# Minibinder variants against a putative HTH-type transcriptional regulator

Target, a putative HTH-type transcriptional regulator from Gammaproteobacteria (possibly a single domain): MNVSEFSNRTGLSPHTIRYYDKIGLLDDVQRRANGHRSFTEKDLSWLAFVKRLKDTGMPLANIQKYAQLRKAGQSTLQARQKLLIDHADALGQRIADQQTHLKNLENKIAFYQAEINHTNPID

Starting minibinder, 68 residues: SLLELENEVDKAIEAVLDLGDAILKEGKRQGEPDKVIDEIFAINDEILEALSKIKAKLKKERLKRKAK

Predicted starting complex, target first:
């Protein structure tokens, strides 16, 4: 598929796709006679995964490292797994932190409700 | 640390890419000519290049310290 179709299906601009290609997130194999990049269903599946890593907060440098290991093939399966384990641990910590923030916010809401009830008692 | 600064530059790069995606989406919605959109993207590319240079400099300095 051409870059326009790939852009529509990934939700990424051609600008973002070009940058990801420049930094090595995409395979280098599908350039043709006029220099335009051709994209495959494998590229689509791969960028869907990259988007999930980005959306869950993986730093771009670690996504690049993962992409580099992926290009090296099956010899790097354990290294790729380790990157995902470390990412999952970091994500889990951020979720726990946000749950604490939510609890503190709920306590503040309860404080104001008590102040409102004190000012305008029901009974 | 220099690694934390590199991560901050990566966040800035992602923000500039997100801006480019938003410009494309809004330009399509309003029917802007492709030439106008391309001119704005050329400016975005200049910003990305500057950020990439900053990141490369931070990485070079971090690797220099690690080599000792």
């Amino acid at each position: 598929m051409n870059v326009s179709e790939f852009s529509n299906r990934t939700g990424l601009s051609p600008h973002t796709i070009r940058y990801y290609d420049k930094i090595g997130l995409l395979d280098d194999v599908q350039r043709r006679a006029n220099g335009h990049r051709s994209f495959t269903e494998k590229d689509l599946s791969w960028l869907a995964f990259v988007k999930r890593l980005k959306d869950t907060g993986m730093p771009l440098a670690n996504i690049q490292k993962y992409a580099q290991l992926r290009k090296a093939g099956q010899s790097t399966l354990q290294a790729r797994q380790k990157l995902l384990i470390d990412h999952a641990d970091a994500l889990g910590q951020r979720i726990a932190d946000q749950q604490t923030h939510l609890k503190n916010l709920e306590n503040k809401i309860a404080f104001y409700q008590a102040e409102i009830n004190h000012t305008n008692p029901i009974d | 640390s220099l690694l934390e600064l590199e991560n901050e530059v990566d966040k800035a790069i992602e923000a500039v890419l997100d801006l480019g995606d938003a410009i494309l989406k809004e330009g399509k919605r309003q029917g802007e000519p492709d030439k106008v959109i391309d001119e704005i993207f050329a400016i975005n590319d200049e910003i990305l290049e500057a950020l990439s240079k900053i990141k490369a400099k931070l990485k070079k300095e971090r690797l220099k310290r690690k080599a000792k």

The target site combined helices and loops. One stretch ran from Ser7 and Asn8 through the Gly11–Ser13 loop into a helix bearing Pro14, His15, Thr16, Tyr19, Tyr20, Lys22 and Ile23. Another comprised Lys54, the Gly57–Pro59 loop and the helical residues Leu60, Ala61, Ile63 and Gln64.

Binding was never measured, and all structures and outcomes here were computed by a structure prediction model. Each design was made from, and compared with, the best sequence up to that point, called the parent sequence. All mutations were in the binder.

## p.Asp10Glu/p.Ile13Gln/p.Leu17Gly

These three mutations in the first helix gave a predicted loss. Neither this design nor the starting binder could be placed reliably on the target, so contacts offered no explanation. Glycine tends to destabilize helices, which may have contributed.

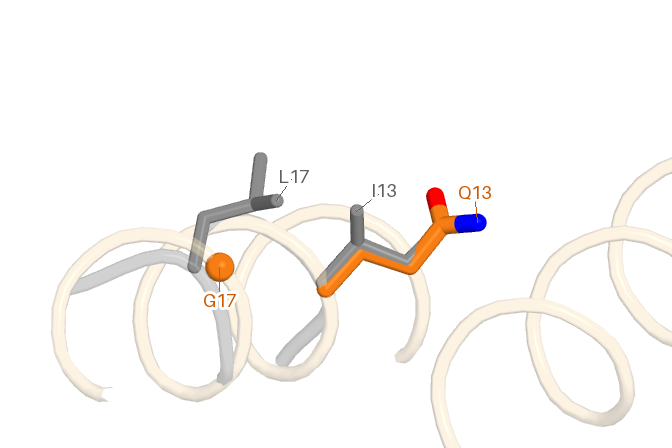
Close-up of p.Leu17Gly and p.Ile13Gln with the parent laid onto the new pose, old side chains gray and new ones orange; target residues, elsewhere blue, were too distant to draw. Dashes in these pictures mark polar contacts in a single prediction; the discussion ignores those that don't recur across predictions.

## p.Phe41Gln

Replacing an aromatic ring in the second helix with a polar amide left the prediction about level. The binder's position remained uncertain, and the parent sequence kept Phe41.

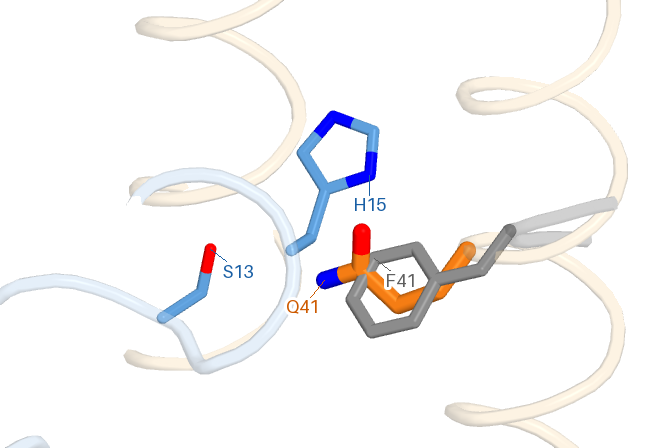
The p.Phe41Gln mutation with target Ser13 and His15.

## p.Asp10Asn/p.Leu17Gln/p.Asp21Asn

This design came out behind in the prediction. Amides replaced two negative charges and a hydrophobic side chain along the first helix, but without a dependable pose the loss could not be traced to any interaction.

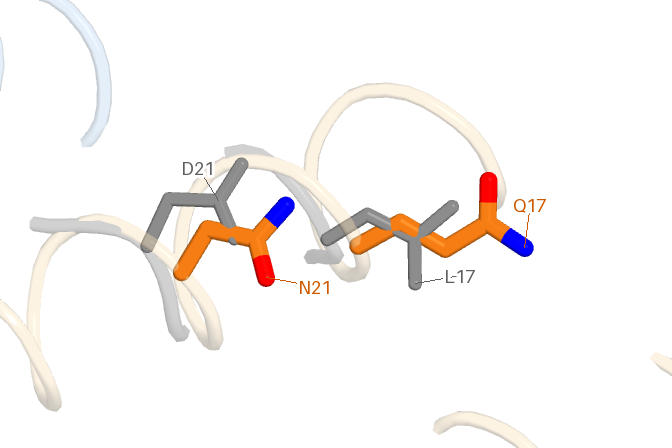
The p.Asp21Asn and p.Leu17Gln mutations, parent superposed, with no target residue near enough to draw.

## p.Leu17Tyr/p.Asp18Phe/p.Leu48Tyr

A predicted loss followed the addition of three aromatic rings across the two helices. Large rings can bury considerable surface where they fit, but these produced no settled arrangement against the target.

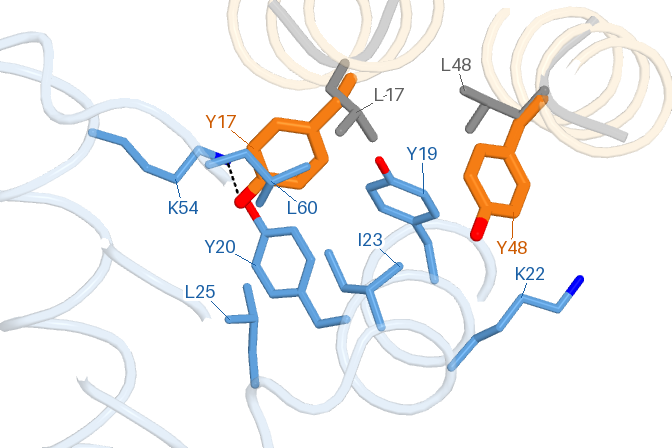
The p.Leu17Tyr and p.Leu48Tyr mutations, parent superposed, with target residues including Tyr19, Tyr20, Lys54 and Leu60.

## p.Asp21Glu/p.Lys28Leu/p.Leu48Tyr

The prediction put this combination behind the parent sequence. It lengthened an acid and removed a positive charge in the first helix while adding a ring to the second. The interface stayed unresolved, and the effects could not be separated.

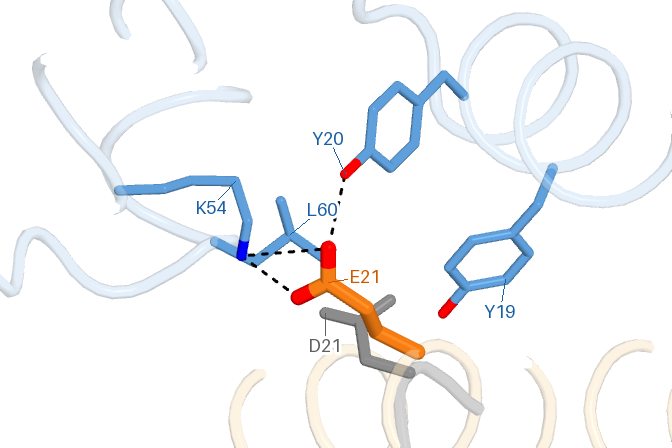
The p.Asp21Glu mutation, parent superposed, with target Tyr19, Tyr20, Lys54 and Leu60.

## p.Ile13Val/p.Glu14Gln/p.Leu48Met

Together, these conservative mutations brought a predicted loss. Valine shortened one hydrophobic side chain, methionine made another more flexible, and glutamine removed a charge. No trustworthy contacts were available to show which mattered.

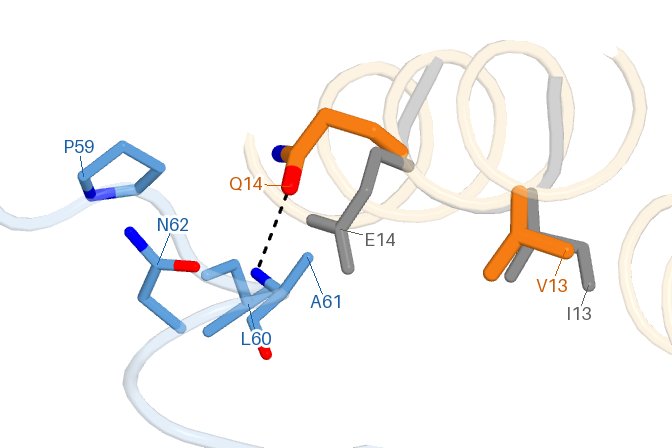
The p.Glu14Gln and p.Ile13Val mutations, parent superposed, with target Pro59, Leu60, Ala61 and Asn62.

## p.Phe41Gln/p.Ser52Met/p.Lys55Gln

Three mutations along the second helix made no appreciable predicted difference, as with p.Phe41Gln alone. Adding methionine's hydrophobic bulk and removing lysine's charge left the docking undefined, and none was carried forward.

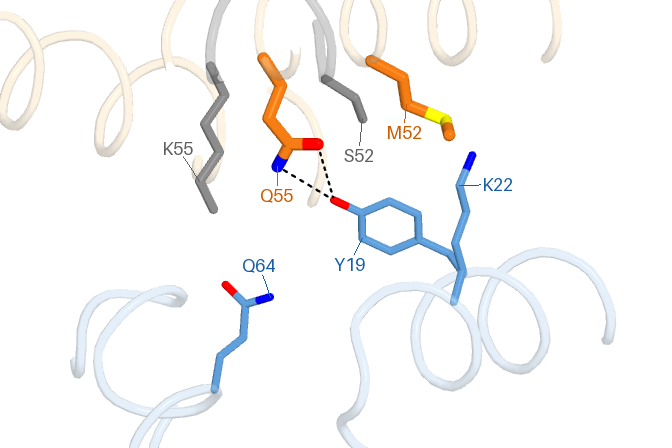
The p.Ser52Met and p.Lys55Gln mutations with target Tyr19, Lys22 and Gln64.

## p.Asp10Thr/p.Ile13Thr/p.Asp18Pro

With two threonines and a proline in its first helix, the binder fell behind in the prediction. Its placement was again unreliable. Proline lacks the backbone NH needed for helical hydrogen bonding, making helix disruption plausible, although it was not tested alone.

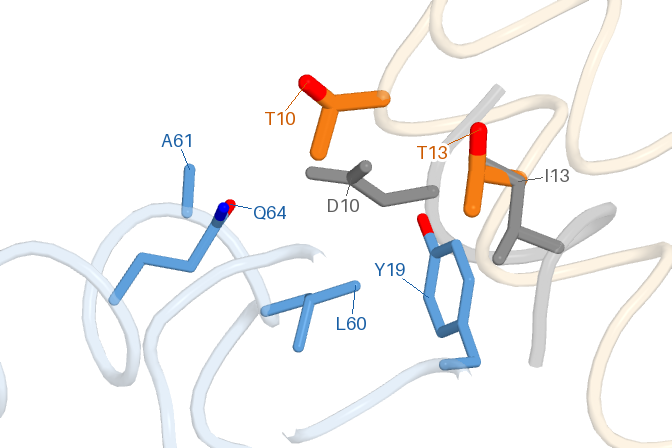
The p.Asp10Thr and p.Ile13Thr mutations with target Tyr19, Leu60, Ala61 and Gln64.

## p.Asp21Thr

Threonine at this first-helix position produced a predicted loss. Contacts could not be assigned, but the single mutation suggested that aspartate's shape or charge suited position 21 better than a β-branched alcohol.

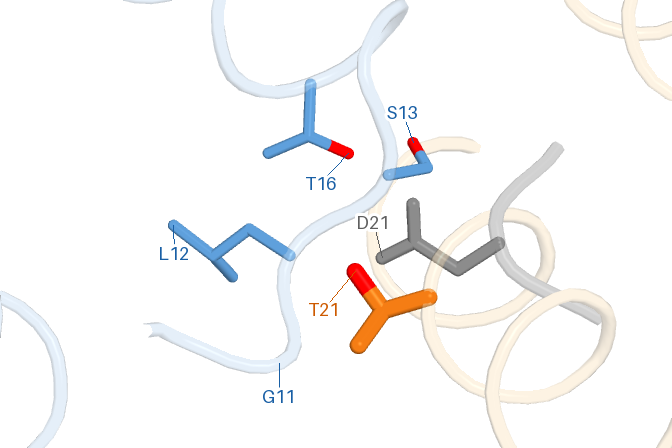
The p.Asp21Thr mutation with target Gly11, Leu12, Ser13 and Thr16.

## p.Gly20Glu

Exchanging the first helix's glycine for glutamate left the design behind in the prediction. Glutamate normally favors helices more than glycine does, so its bulk or charge may have been responsible. The modelled complex was too uncertain to tell.

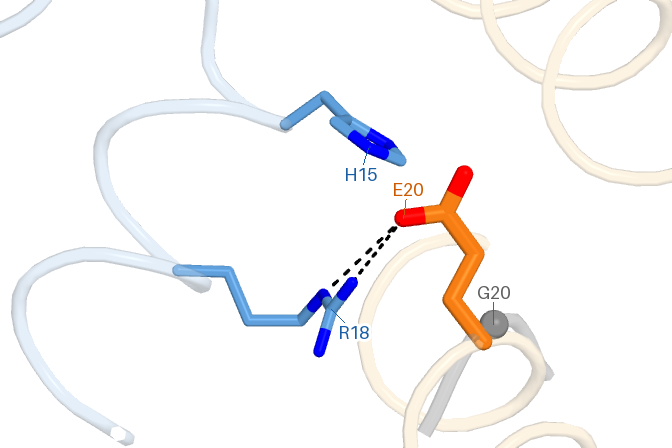
The p.Gly20Glu mutation, parent superposed, with target His15 and Arg18.

## p.Lys55Ser

This second-helix mutation registered as a predicted loss. Serine's lower helix propensity was a possible cause, with no credible interface to suggest another. The starting binder remained the parent sequence.

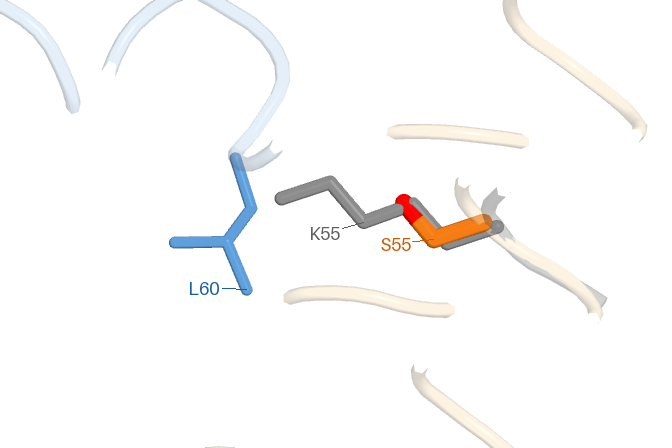
The p.Lys55Ser mutation, parent superposed, with target Leu60.

## p.Leu24Tyr

Tyrosine late in the first helix gave a predicted gain and was carried forward. With leucine there, the binder had lacked a defined pose; now Tyr24 rested against target Ser13 and Pro14, where a loop entered a helix. Aromatic rings often stack well on proline, and this contact may have helped locate the binder.

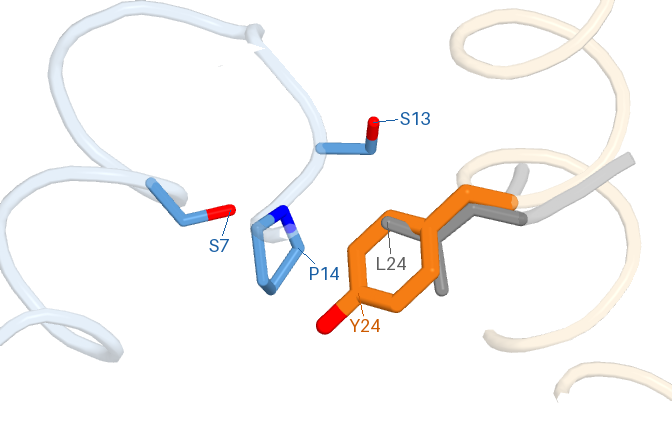
The p.Leu24Tyr mutation with target Ser7, Ser13 and Pro14.

## p.Glu14Phe

This first-helix mutation came out far ahead in the prediction and joined the parent sequence. Binder Glu14 had leaned against target Lys54 alone, whereas Phe14 kept that contact and also reached Leu60 and Ile63. The ring probably suited the nonpolar surface formed by those residues and lysine's hydrocarbon stem better than a carboxylate did.

Nearby contacts grew too. Binder Ile13 met target Leu60, while binder Asp10 settled against Pro59 and hydrogen-bonded to the Leu60 backbone.

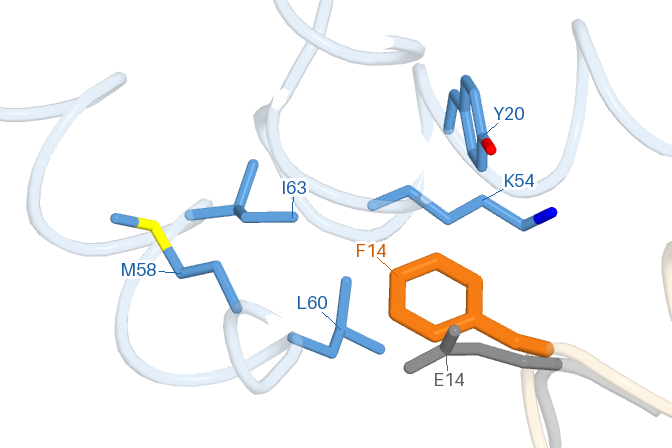
The p.Glu14Phe mutation with target Tyr20, Lys54, Met58, Leu60 and Ile63.

## p.Lys11Tyr/p.Lys25Phe/p.Ser52Glu

The combination yielded a predicted gain, and all three mutations were kept. Neither first-helix lysine had engaged the target consistently. Binder Tyr11 now lay against target Gly57 and Pro59 and hydrogen-bonded to the Gly57 backbone, while binder Phe25 covered target Gly11 and Leu12. Glycine leaves the backbone accessible, which may have let both rings approach closely.

In the second helix, Ser52 had only grazed target Tyr19. The longer Glu52 rested against that tyrosine, hydrogen-bonded to it and formed a salt bridge with target Lys22. Every mutation added contacts, but none could be credited individually.

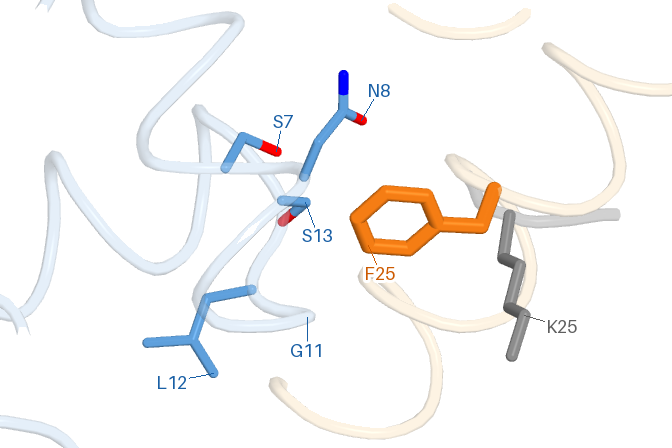
The p.Lys25Phe mutation with target Ser7, Asn8, Gly11, Leu12 and Ser13.

## p.Asp21Asn

The prediction was essentially unchanged by this acid-to-amide swap, and Asp21 stayed. Both side chains touched target Leu12 and hydrogen-bonded to the Ser13 backbone and the Ser13 and Thr16 side chains. Given the earlier loss with threonine, albeit in a different parent sequence, shape and hydrogen bonding appeared to matter more here than charge.

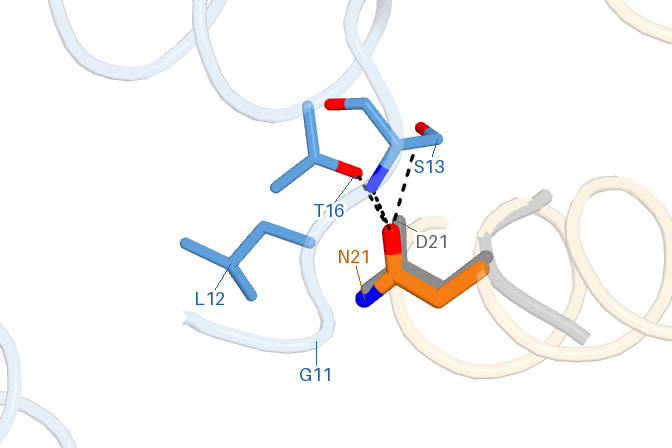
The p.Asp21Asn mutation with target Gly11, Leu12, Ser13 and Thr16.

## p.Asp10Trp

Tryptophan at position 10 caused a large predicted loss and was not retained. Binder Asp10 had nestled against target Pro59 and Leu60, hydrogen-bonding to the backbone of Leu60 and Ala61. Trp10 touched target Ile23 and Leu60 but made neither bond. Binder Tyr11 also lost its packing against target Gly57 and Pro59, and binder Ile13 lost Leu60, although binder Phe14 gained target Tyr20.

Aspartate probably capped the exposed backbone NH groups at the start of the target helix, a role that a bulky indole could not fill.

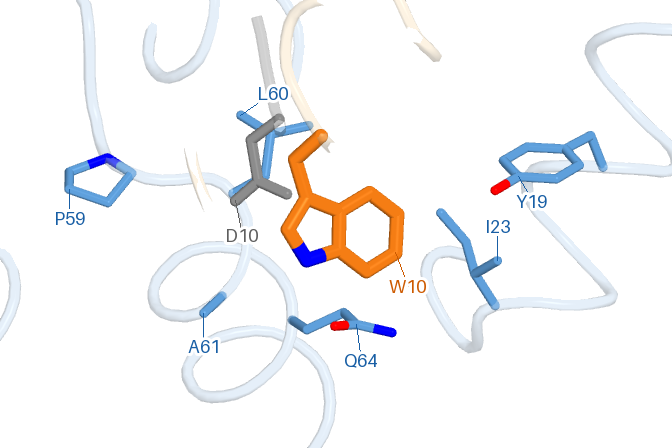
The p.Asp10Trp mutation with target residues including Ile23, Pro59, Leu60 and Ala61.

## p.Ile23Leu

This design finished about even with the parent sequence in the prediction, and Ile23 was kept. Neither isomer made lasting contact with the target from this first-helix position, consistent with the lack of effect.

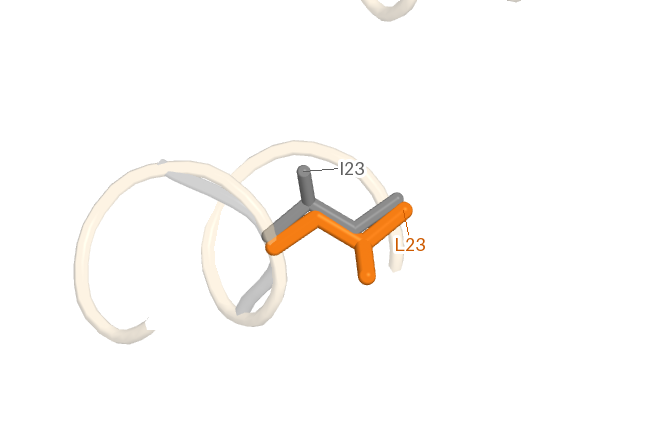
The p.Ile23Leu mutation, with no target residue close enough to draw.

## The final sequence and what the predictions favored

The best design carried p.Lys11Tyr/p.Glu14Phe/p.Leu24Tyr/p.Lys25Phe/p.Ser52Glu. It came out far ahead of the starting binder in the prediction, with a confidently modelled interface.

Final sequence: SLLELENEVDYAIFAVLDLGDAIYFEGKRQGEPDKVIDEIFAINDEILEALEKIKAKLKKERLKRKAK

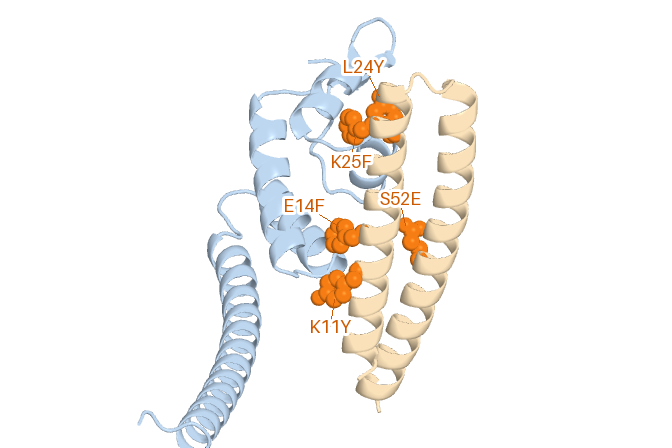
The whole final complex, with the target pale blue, the binder pale orange and side chains differing from the start as orange spheres.

The binder's first helix carried most of the interface. The predictions favored aromatic side chains at position 14, against target Lys54, Leu60 and Ile63, and at position 24, against target Ser13 and Pro14. Single mutations supported both. Rings at positions 11 and 25 over the glycine-containing loops, and glutamate at 52 beside target Tyr19 and Lys22, were favored only as a group.

Short hydrogen-bond acceptors suited the target's exposed backbone: aspartate at binder position 10, and aspartate or asparagine at 21. Between them, hydrophobic Ile13 and Leu17 both met target Tyr19, and Asp18 formed a salt bridge with target Lys54. Binder Lys28 hydrogen-bonded to target Asn8. From the second helix, Phe41 and Asp45 contacted target His15, and Leu48 touched target Tyr19. Of these supporting residues, only Phe41 was mutated alone, with little effect before the pose was defined.

The predictions argued most strongly against tryptophan at position 10, and also against threonine at 21, glutamate at 20 and serine at 55. Every combination that replaced Ile13, Leu17 or Leu48 came out behind, including those that put glycine or proline into the first helix, so the predictions tentatively favored keeping those aliphatic side chains and an unbroken helix.